Designing a minibinder for a bacterial protease domain

The target is a bacterial putative ATP-dependent zinc protease domain-containing protein: MKKKQKDLDVIGWREWVSFPELKIKTIKAKIDTGARTSALHVSNIKILKRTNEVKFTIHPVQRKRNPVLNSTAELVGERPIKSSNGDITIRPVIKTKLKIGKRFYSIELTLVNRDLMGFRLLLGRSAIKKRYLVNSGQSFLLEKKVAIKKQKAKSKVKKKKQKSKRKRGEK

The starting binder, our first baseline, is: MTLEDFKAYIYKELGEEEANDLLDYLLKAEPDEAAADIIEYYFKDAGIKISKSEAYAIAATMLKALRAEQ

Modelled complex:
């Protein structure tokens, strides 16, 4: 396990991801390196202790009520979570498969019934460490890999024009 | 691309742990849009163009074959 850093792809501070088991085909994630754990904004949380599951409702498109998804996931536990205002609540934690870029793996999600500052999903350090490096100044790098390759070829032409423009107008 | 080719590709690209996670998901899945989207993604990643309807058909066949290995 020696050559991990050189093999890590770079992601932006926000990316499109999916949770196939939750029926979430695409959802916008903020990569939150300030948090260890990940959080998903849901509603109608119902804990099924007999089967060790949680049922909940998701609105995966930000600021939209549709589509509405009703999902069930494995309950890992309930954890005290300190909110941004300092209050402590006990919230269910689920385990589910995340697909992000080529990668596909289990993560833990804390289910919250509150807005995450305009995002439905925050991915914390435990969800991305050892798999991705984060570029805090870029967005949606994963879906643009082919377009980035094609854009780099065109950007070589544009950079030549831009450098010429910079020489004329720059101090 | 056969089921064997697909499995070889994902083990190469994802490593054993993540490839096993993916195959475990596909083993449990119904041949639906989510399974088809995943298979289409990896075919495209491997440079193989397929339509959505082809992805559904392949998903159904591969899921059936994968379950038969149980």
């Amino acid at each position: 396990m020696k050559k991990k850093q050189k093999d890590l792809d770079v992601i932006g501070w926000r990316e499109w991801v999916s949770f196939p088991e939750l029926k979430i085909k695409t959802i916008k994630a903020k990569i939150d390196t300030g948090a260890r754990t990940s959080a998903l904004h849901v509603s109608n949380i119902k804990i099924l202790k007999r089967t060790n599951e949680v049922k909940f409702t998701i609105h995966p498109v930000q600021r939209k009520r549709n589509p509405v998804l009703n999902s069930t996931a494995e309950l890992v536990g309930e954890r005290p979570i300190k909110s941004s205002n300092g209050d402590i609540t006990i919230r269910p934690v689920i385990k589910t498969k995340l697909k992000i870029g080529k990668r596909f793996y289990s993560i833990e999600l804390t289910l919250v019934n509150r807005d995450l500052m305009g995002f439905r999903l925050l991915l914390g350090r435990s969800a991305i460490k050892k798999r991705y490096l984060v570029n805090s100044g870029q967005s949606f790098l994963l879906e643009k890999k082919v377009a980035i390759k094609k854009q780099k070829a065109k950007s070589k032409v544009k950079k030549k024009k831009q450098k010429s423009k910079r020489k004329r107008g720059e101090k | 691309m056969t089921l064997e080719d697909f499995k070889a590709y994902i083990y190469k690209e994802l490593g054993e742990e993540e490839a096993n996670d993916l195959l475990d998901y596909l083993l449990k899945a119904e041949p639906d849009e989510a399974a088809a989207d995943i298979i289409e993604y990896y075919f495209k990643d491997a440079g193989i163009k397929i339509s959505k309807s082809e992805a559904y058909a392949i998903a159904a066949t591969m899921l059936k074959a994968l379950r038969a290995e149980q």

All structures and binding effects here are computed predictions, not measurements.

Problem: Were the binder to carry A34->I and D37->W, both in helix 3, how would it fare?

Solution: Likely far better. A34 has no steady contact, whereas I34 packs against target P20, K23 and K25. W37 trades a salt bridge to target K25 for packing against K25 and K99. Lysines have long hydrocarbon stems, which these larger side chains plausibly cover. The substitutions share the credit, and this mutant becomes the baseline.

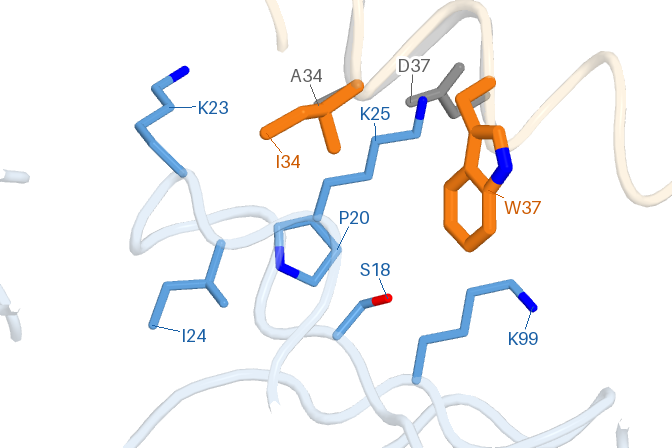
A34->I and D37->W near target P20, K23, K25 and K99, with old side chains gray, new ones orange and target residues blue. In every panel, a dashed line is a polar contact in that particular model; the discussion ignores those that don't recur across predictions.

Problem: Does E17->D, in helix 2, leave the binder better or worse off?

Solution: Neither; predicted binding is about equal. Neither acid touches the target steadily, so length probably matters little here. The baseline stands.

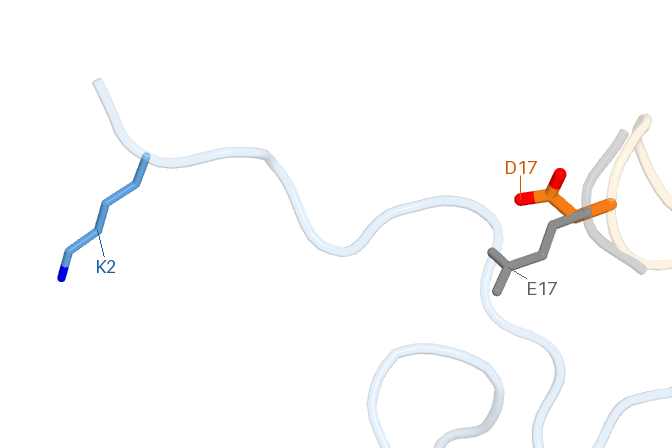
E17->D with target K2.

Problem: Is E18->P, in helix 2, a gain or a loss?

Solution: Seemingly a large loss, with no reliable bound arrangement predicted. E18 packs against target R103, F104 and Y105, forms salt bridges with R103 and R131, and hydrogen-bonds to the F104 backbone. Proline cannot supply those polar interactions and may also distort the helix. E18 stays.

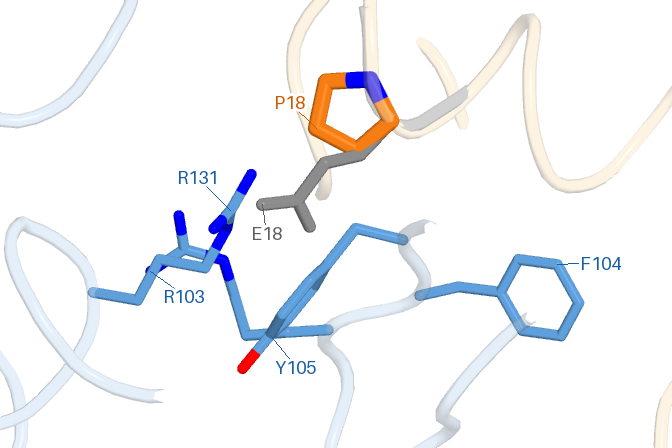
E18->P overlaid on the baseline pose, with target R103, F104, Y105 and R131.

Problem: How would the binder fare with D45->E in helix 3?

Solution: Likely far worse. D45 rests against target K102 in a salt bridge, while the mutant cannot be placed with confidence. The charge is unchanged, so the extra length may fit poorly, though the contacts do not explain so large a drop. D45 stays.

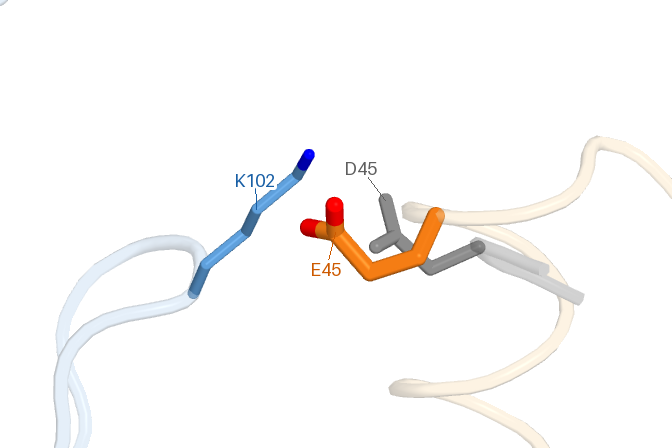
D45->E overlaid on the baseline pose, with target K102.

Problem: Does Y41->I, in helix 3, help or hurt?

Solution: It is predicted to hurt greatly. Y41 lies against target K99, G101 and K102 and hydrogen-bonds to the backbone of the latter two. Isoleucine only grazes K99. Binder D21 also loses its packing on target F104, and binder I34 on target K25, so the damage may extend beyond this site. Y41 stays.

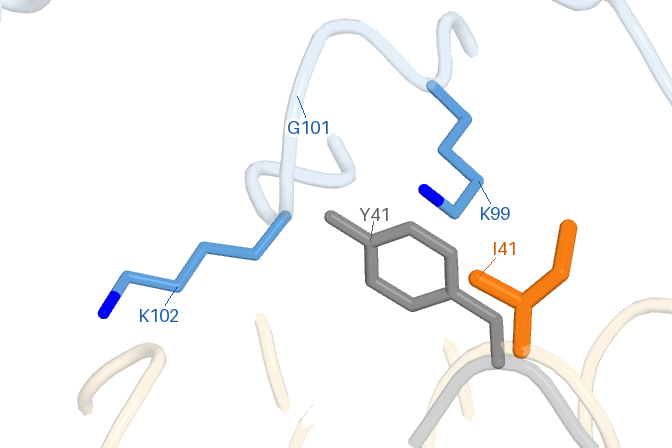
Y41->I with target K99, G101 and K102.

Problem: Would you call W37->N with I38->V, both in helix 3, a gain or a loss?

Solution: Seemingly a large loss, leaving the bound position uncertain. In the baseline, W37 covers target K25 and K99, and I38 meets target P20. Shrinking both probably removes useful nonpolar contact, but we cannot divide the blame. Neither is kept.

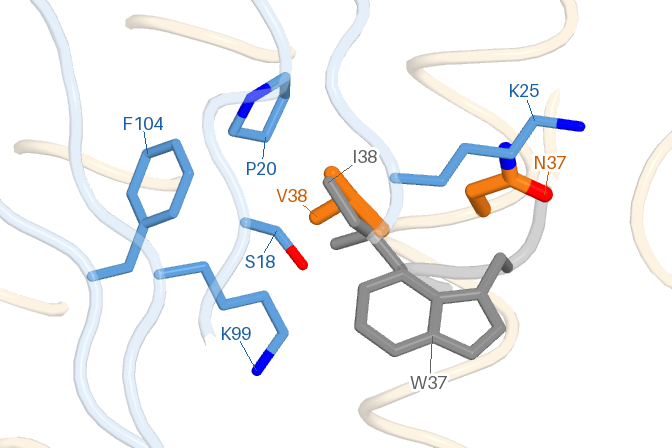
W37->N and I38->V with target P20, K25 and K99.

Problem: Were the binder to carry Y41->E, how would it compare?

Solution: Likely on par with the baseline. Like isoleucine, glutamate gives up the contacts with target G101 and K102 and hardly reaches K99, and binder D21 again leaves target F104. This time, however, binder D24 and Y25 pick up target K97, D24 through a salt bridge. That may compensate, as may an acid's attraction to nearby lysines. Y41 stays.

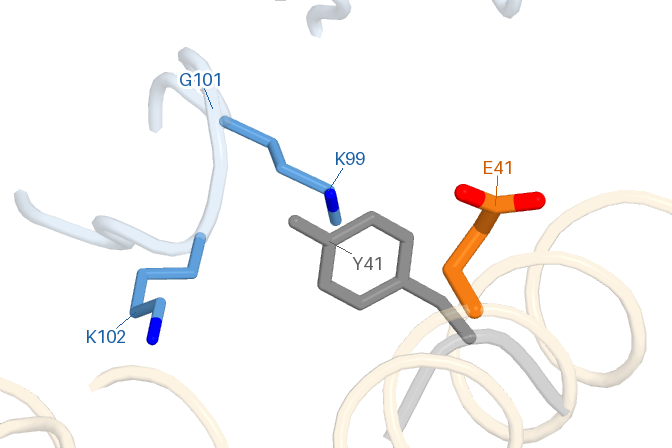
Y41->E with target K99, G101 and K102.

Problem: With I34->A and A35->I in helix 3, does the binder hold the target more tightly or more weakly than the baseline?

Solution: Much more weakly, by prediction, and no dependable complex emerges. The pair removes the bulk lying against target P20, K23 and K25 and adds it at a position with no steady target contact. Either substitution could be responsible, and neither is kept.

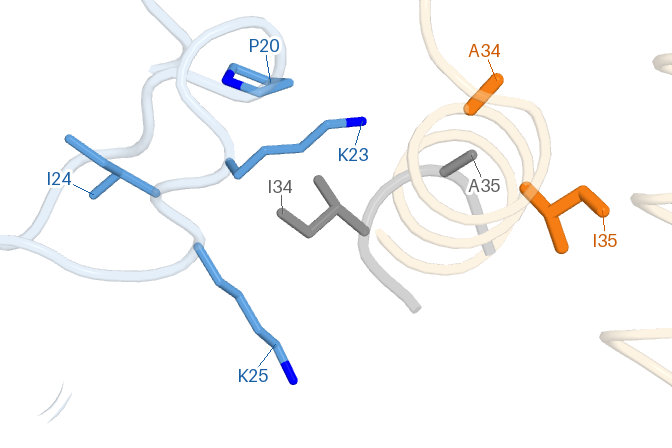
I34->A and A35->I overlaid on the baseline pose, with target P20, K23 and K25.

Problem: Is L14->F in helix 1, with Y25->F in helix 2, a gain or a loss?

Solution: Seemingly a large loss. F14 still meets target K102, and F25 keeps target P20, E21 and F104 while adding K97. Elsewhere, binder E13 loses its salt bridge to K102, E18 its hydrogen bond to the F104 backbone, and Y41 its packing on target G101. The pair may disturb its neighbours' fit, though neither substitution can be singled out. The baseline stands.

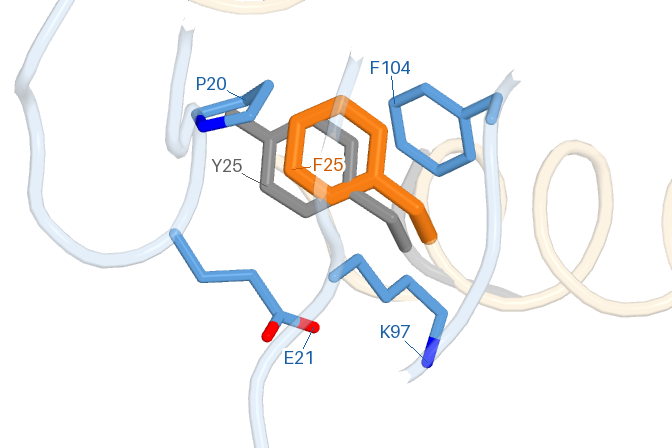
Y25->F with target P20, E21, K97 and F104.

Problem: How would the binder fare with W37->E and Y41->E together?

Solution: Likely worse. E37 and E41 form salt bridges with target K25 and K99 respectively, replacing the aromatic packing. Binder D24 gains target K97 but sits near the like-charged target E21, while binder L14 and D21 lose contacts. Since Y41->E alone is about neutral, losing W37 probably matters, and charge pairing seems a poor replacement for its ring. Neither is kept.

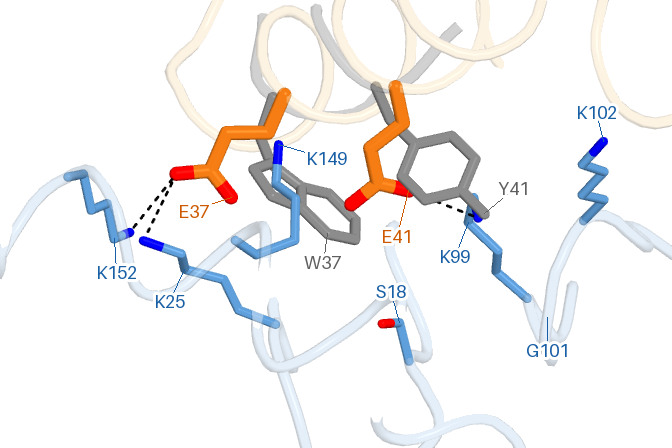
W37->E and Y41->E with target K25, K99, G101 and K102.

Problem: Does L14->Q leave the binder better or worse off?

Solution: Far worse in the prediction, which finds no convincing placement. L14 packs against target K102. Glutamine is similar in size but polar, suggesting that this spot needs a nonpolar side chain, either for the lysine's stem or for the binder's own fold. L14 stays.

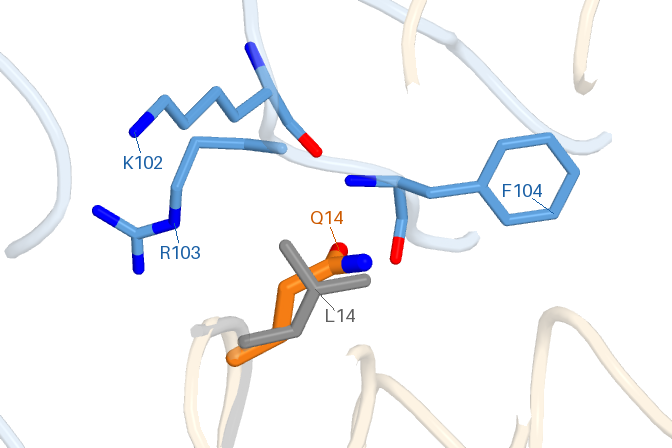
L14->Q overlaid on the baseline pose, with target K102, R103 and F104.

Problem: Is I34->A on its own a gain or a loss?

Solution: Seemingly a large loss, again without a trustworthy complex. Alanine is probably too short to reach target P20, K23 and K25 as isoleucine does. This substitution alone could account for the earlier result with A35->I, and it suggests that W37 is not enough without I34, which stays.

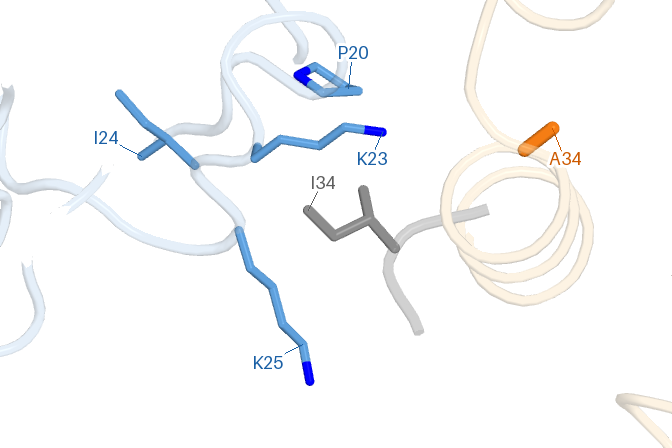
I34->A overlaid on the baseline pose, with target P20, K23 and K25.

Problem: Were the binder to carry D21->S in helix 2, how would it fare?

Solution: Likely better. D21 touches target K97, F104 and Y105, with a salt bridge to K97. S21 keeps F104 and hydrogen-bonds to K97, while binder D24 takes over the salt bridge and joins Y25 in packing against that lysine. The small, neutral serine may let its neighbours engage K97 more fully. This mutant becomes the baseline.

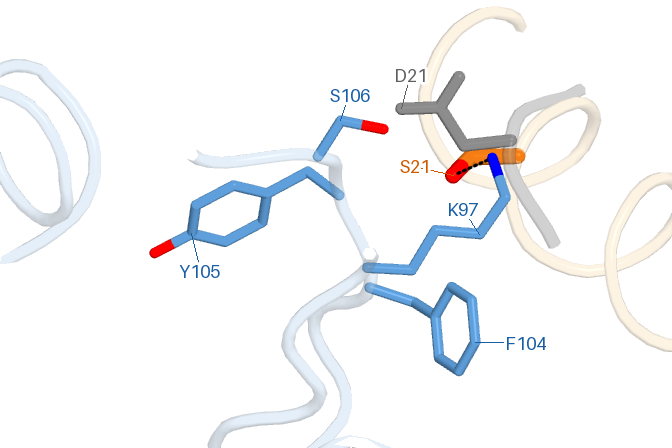
D21->S with target K97, F104 and Y105.

Problem: Do E18->D and D45->F together help or hurt?

Solution: They are predicted to hurt. D18 keeps the salt bridges to target R103 and R131 but no longer meets F104. F45 trades a salt bridge to target K102 for packing on G101 and K102. The binder shifts, gaining contacts through E13, L14 and E17, while S21 and D24 lose their hold on target K97. That exchange seems unfavorable, but either substitution could drive it. Neither is kept.

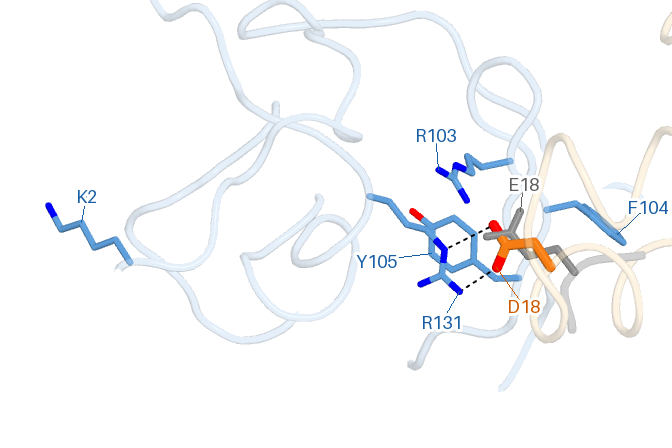
E18->D with target R103, F104, Y105 and R131.

Problem: Would you call D24->Y, in helix 2, a gain or a loss?

Solution: Seemingly a loss. D24 packs and pairs its charge with target K97, whereas tyrosine finds no steady contact. Binder Y25 also leaves K97, and binder D32 loses a salt bridge to target K23. Here an acid appears to suit the lysine better than a ring does. D24 stays.

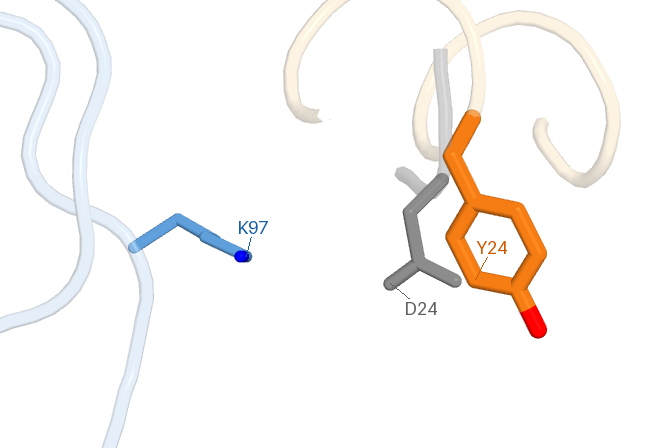
D24->Y with target K97.

Problem: How would the binder fare with L22->V in helix 2?

Solution: Likely on par with the baseline. Both nonpolar side chains pack against target F104. Binder W37 and I38 gain target S18 and K99 respectively, while S21 loses its hydrogen bond to target K97 and I34 its contact with target K25. These changes may cancel out, and L22 stays.

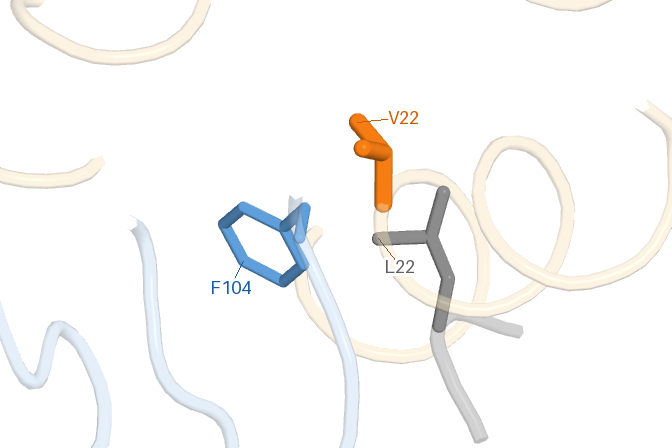
L22->V with target F104.

The best design carries D21->S, A34->I and D37->W and is predicted to bind far better than the start: MTLEDFKAYIYKELGEEEANSLLDYLLKAEPDEIAAWIIEYYFKDAGIKISKSEAYAIAATMLKALRAEQ

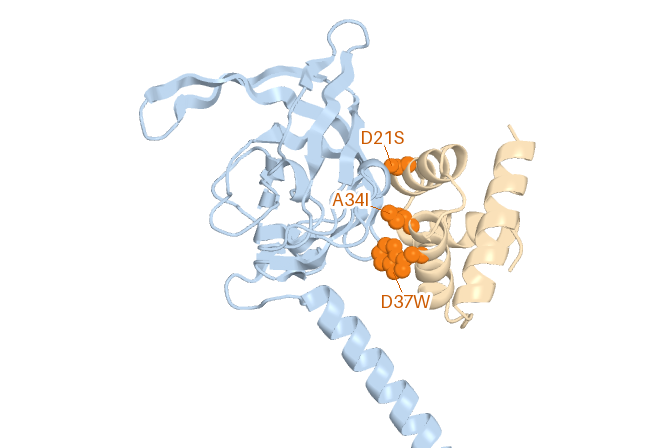
The final complex, with the target pale blue, the binder pale orange and side chains that differ from the start as orange spheres.

The predictions favor a binder that covers this target's lysine stems with nonpolar bulk and places acids at selected positive charges. In helix 3, they favor I34 against target P20, K23 and K25, supported by W37 over K25 and K99 and I38 on P20. Binder Y41 and Y42 reach the backbone of the target's G101–K102 loop, although glutamate is tolerated at 41. Target K102 is best served by the nonpolar L14 and the short acid D45, with binder E13 adding a salt bridge.

In helix 2, the predictions favor E18 for target R103, R131 and the F104 backbone, and leucine or valine at 22 against F104. Around target K97, they favor a small polar S21, an acidic D24 and the ring of Y25. They argue against alanine at 34, glutamine at 14, proline at 18, tyrosine at 24, isoleucine at 41, glutamate at 45, and acids at both 37 and 41.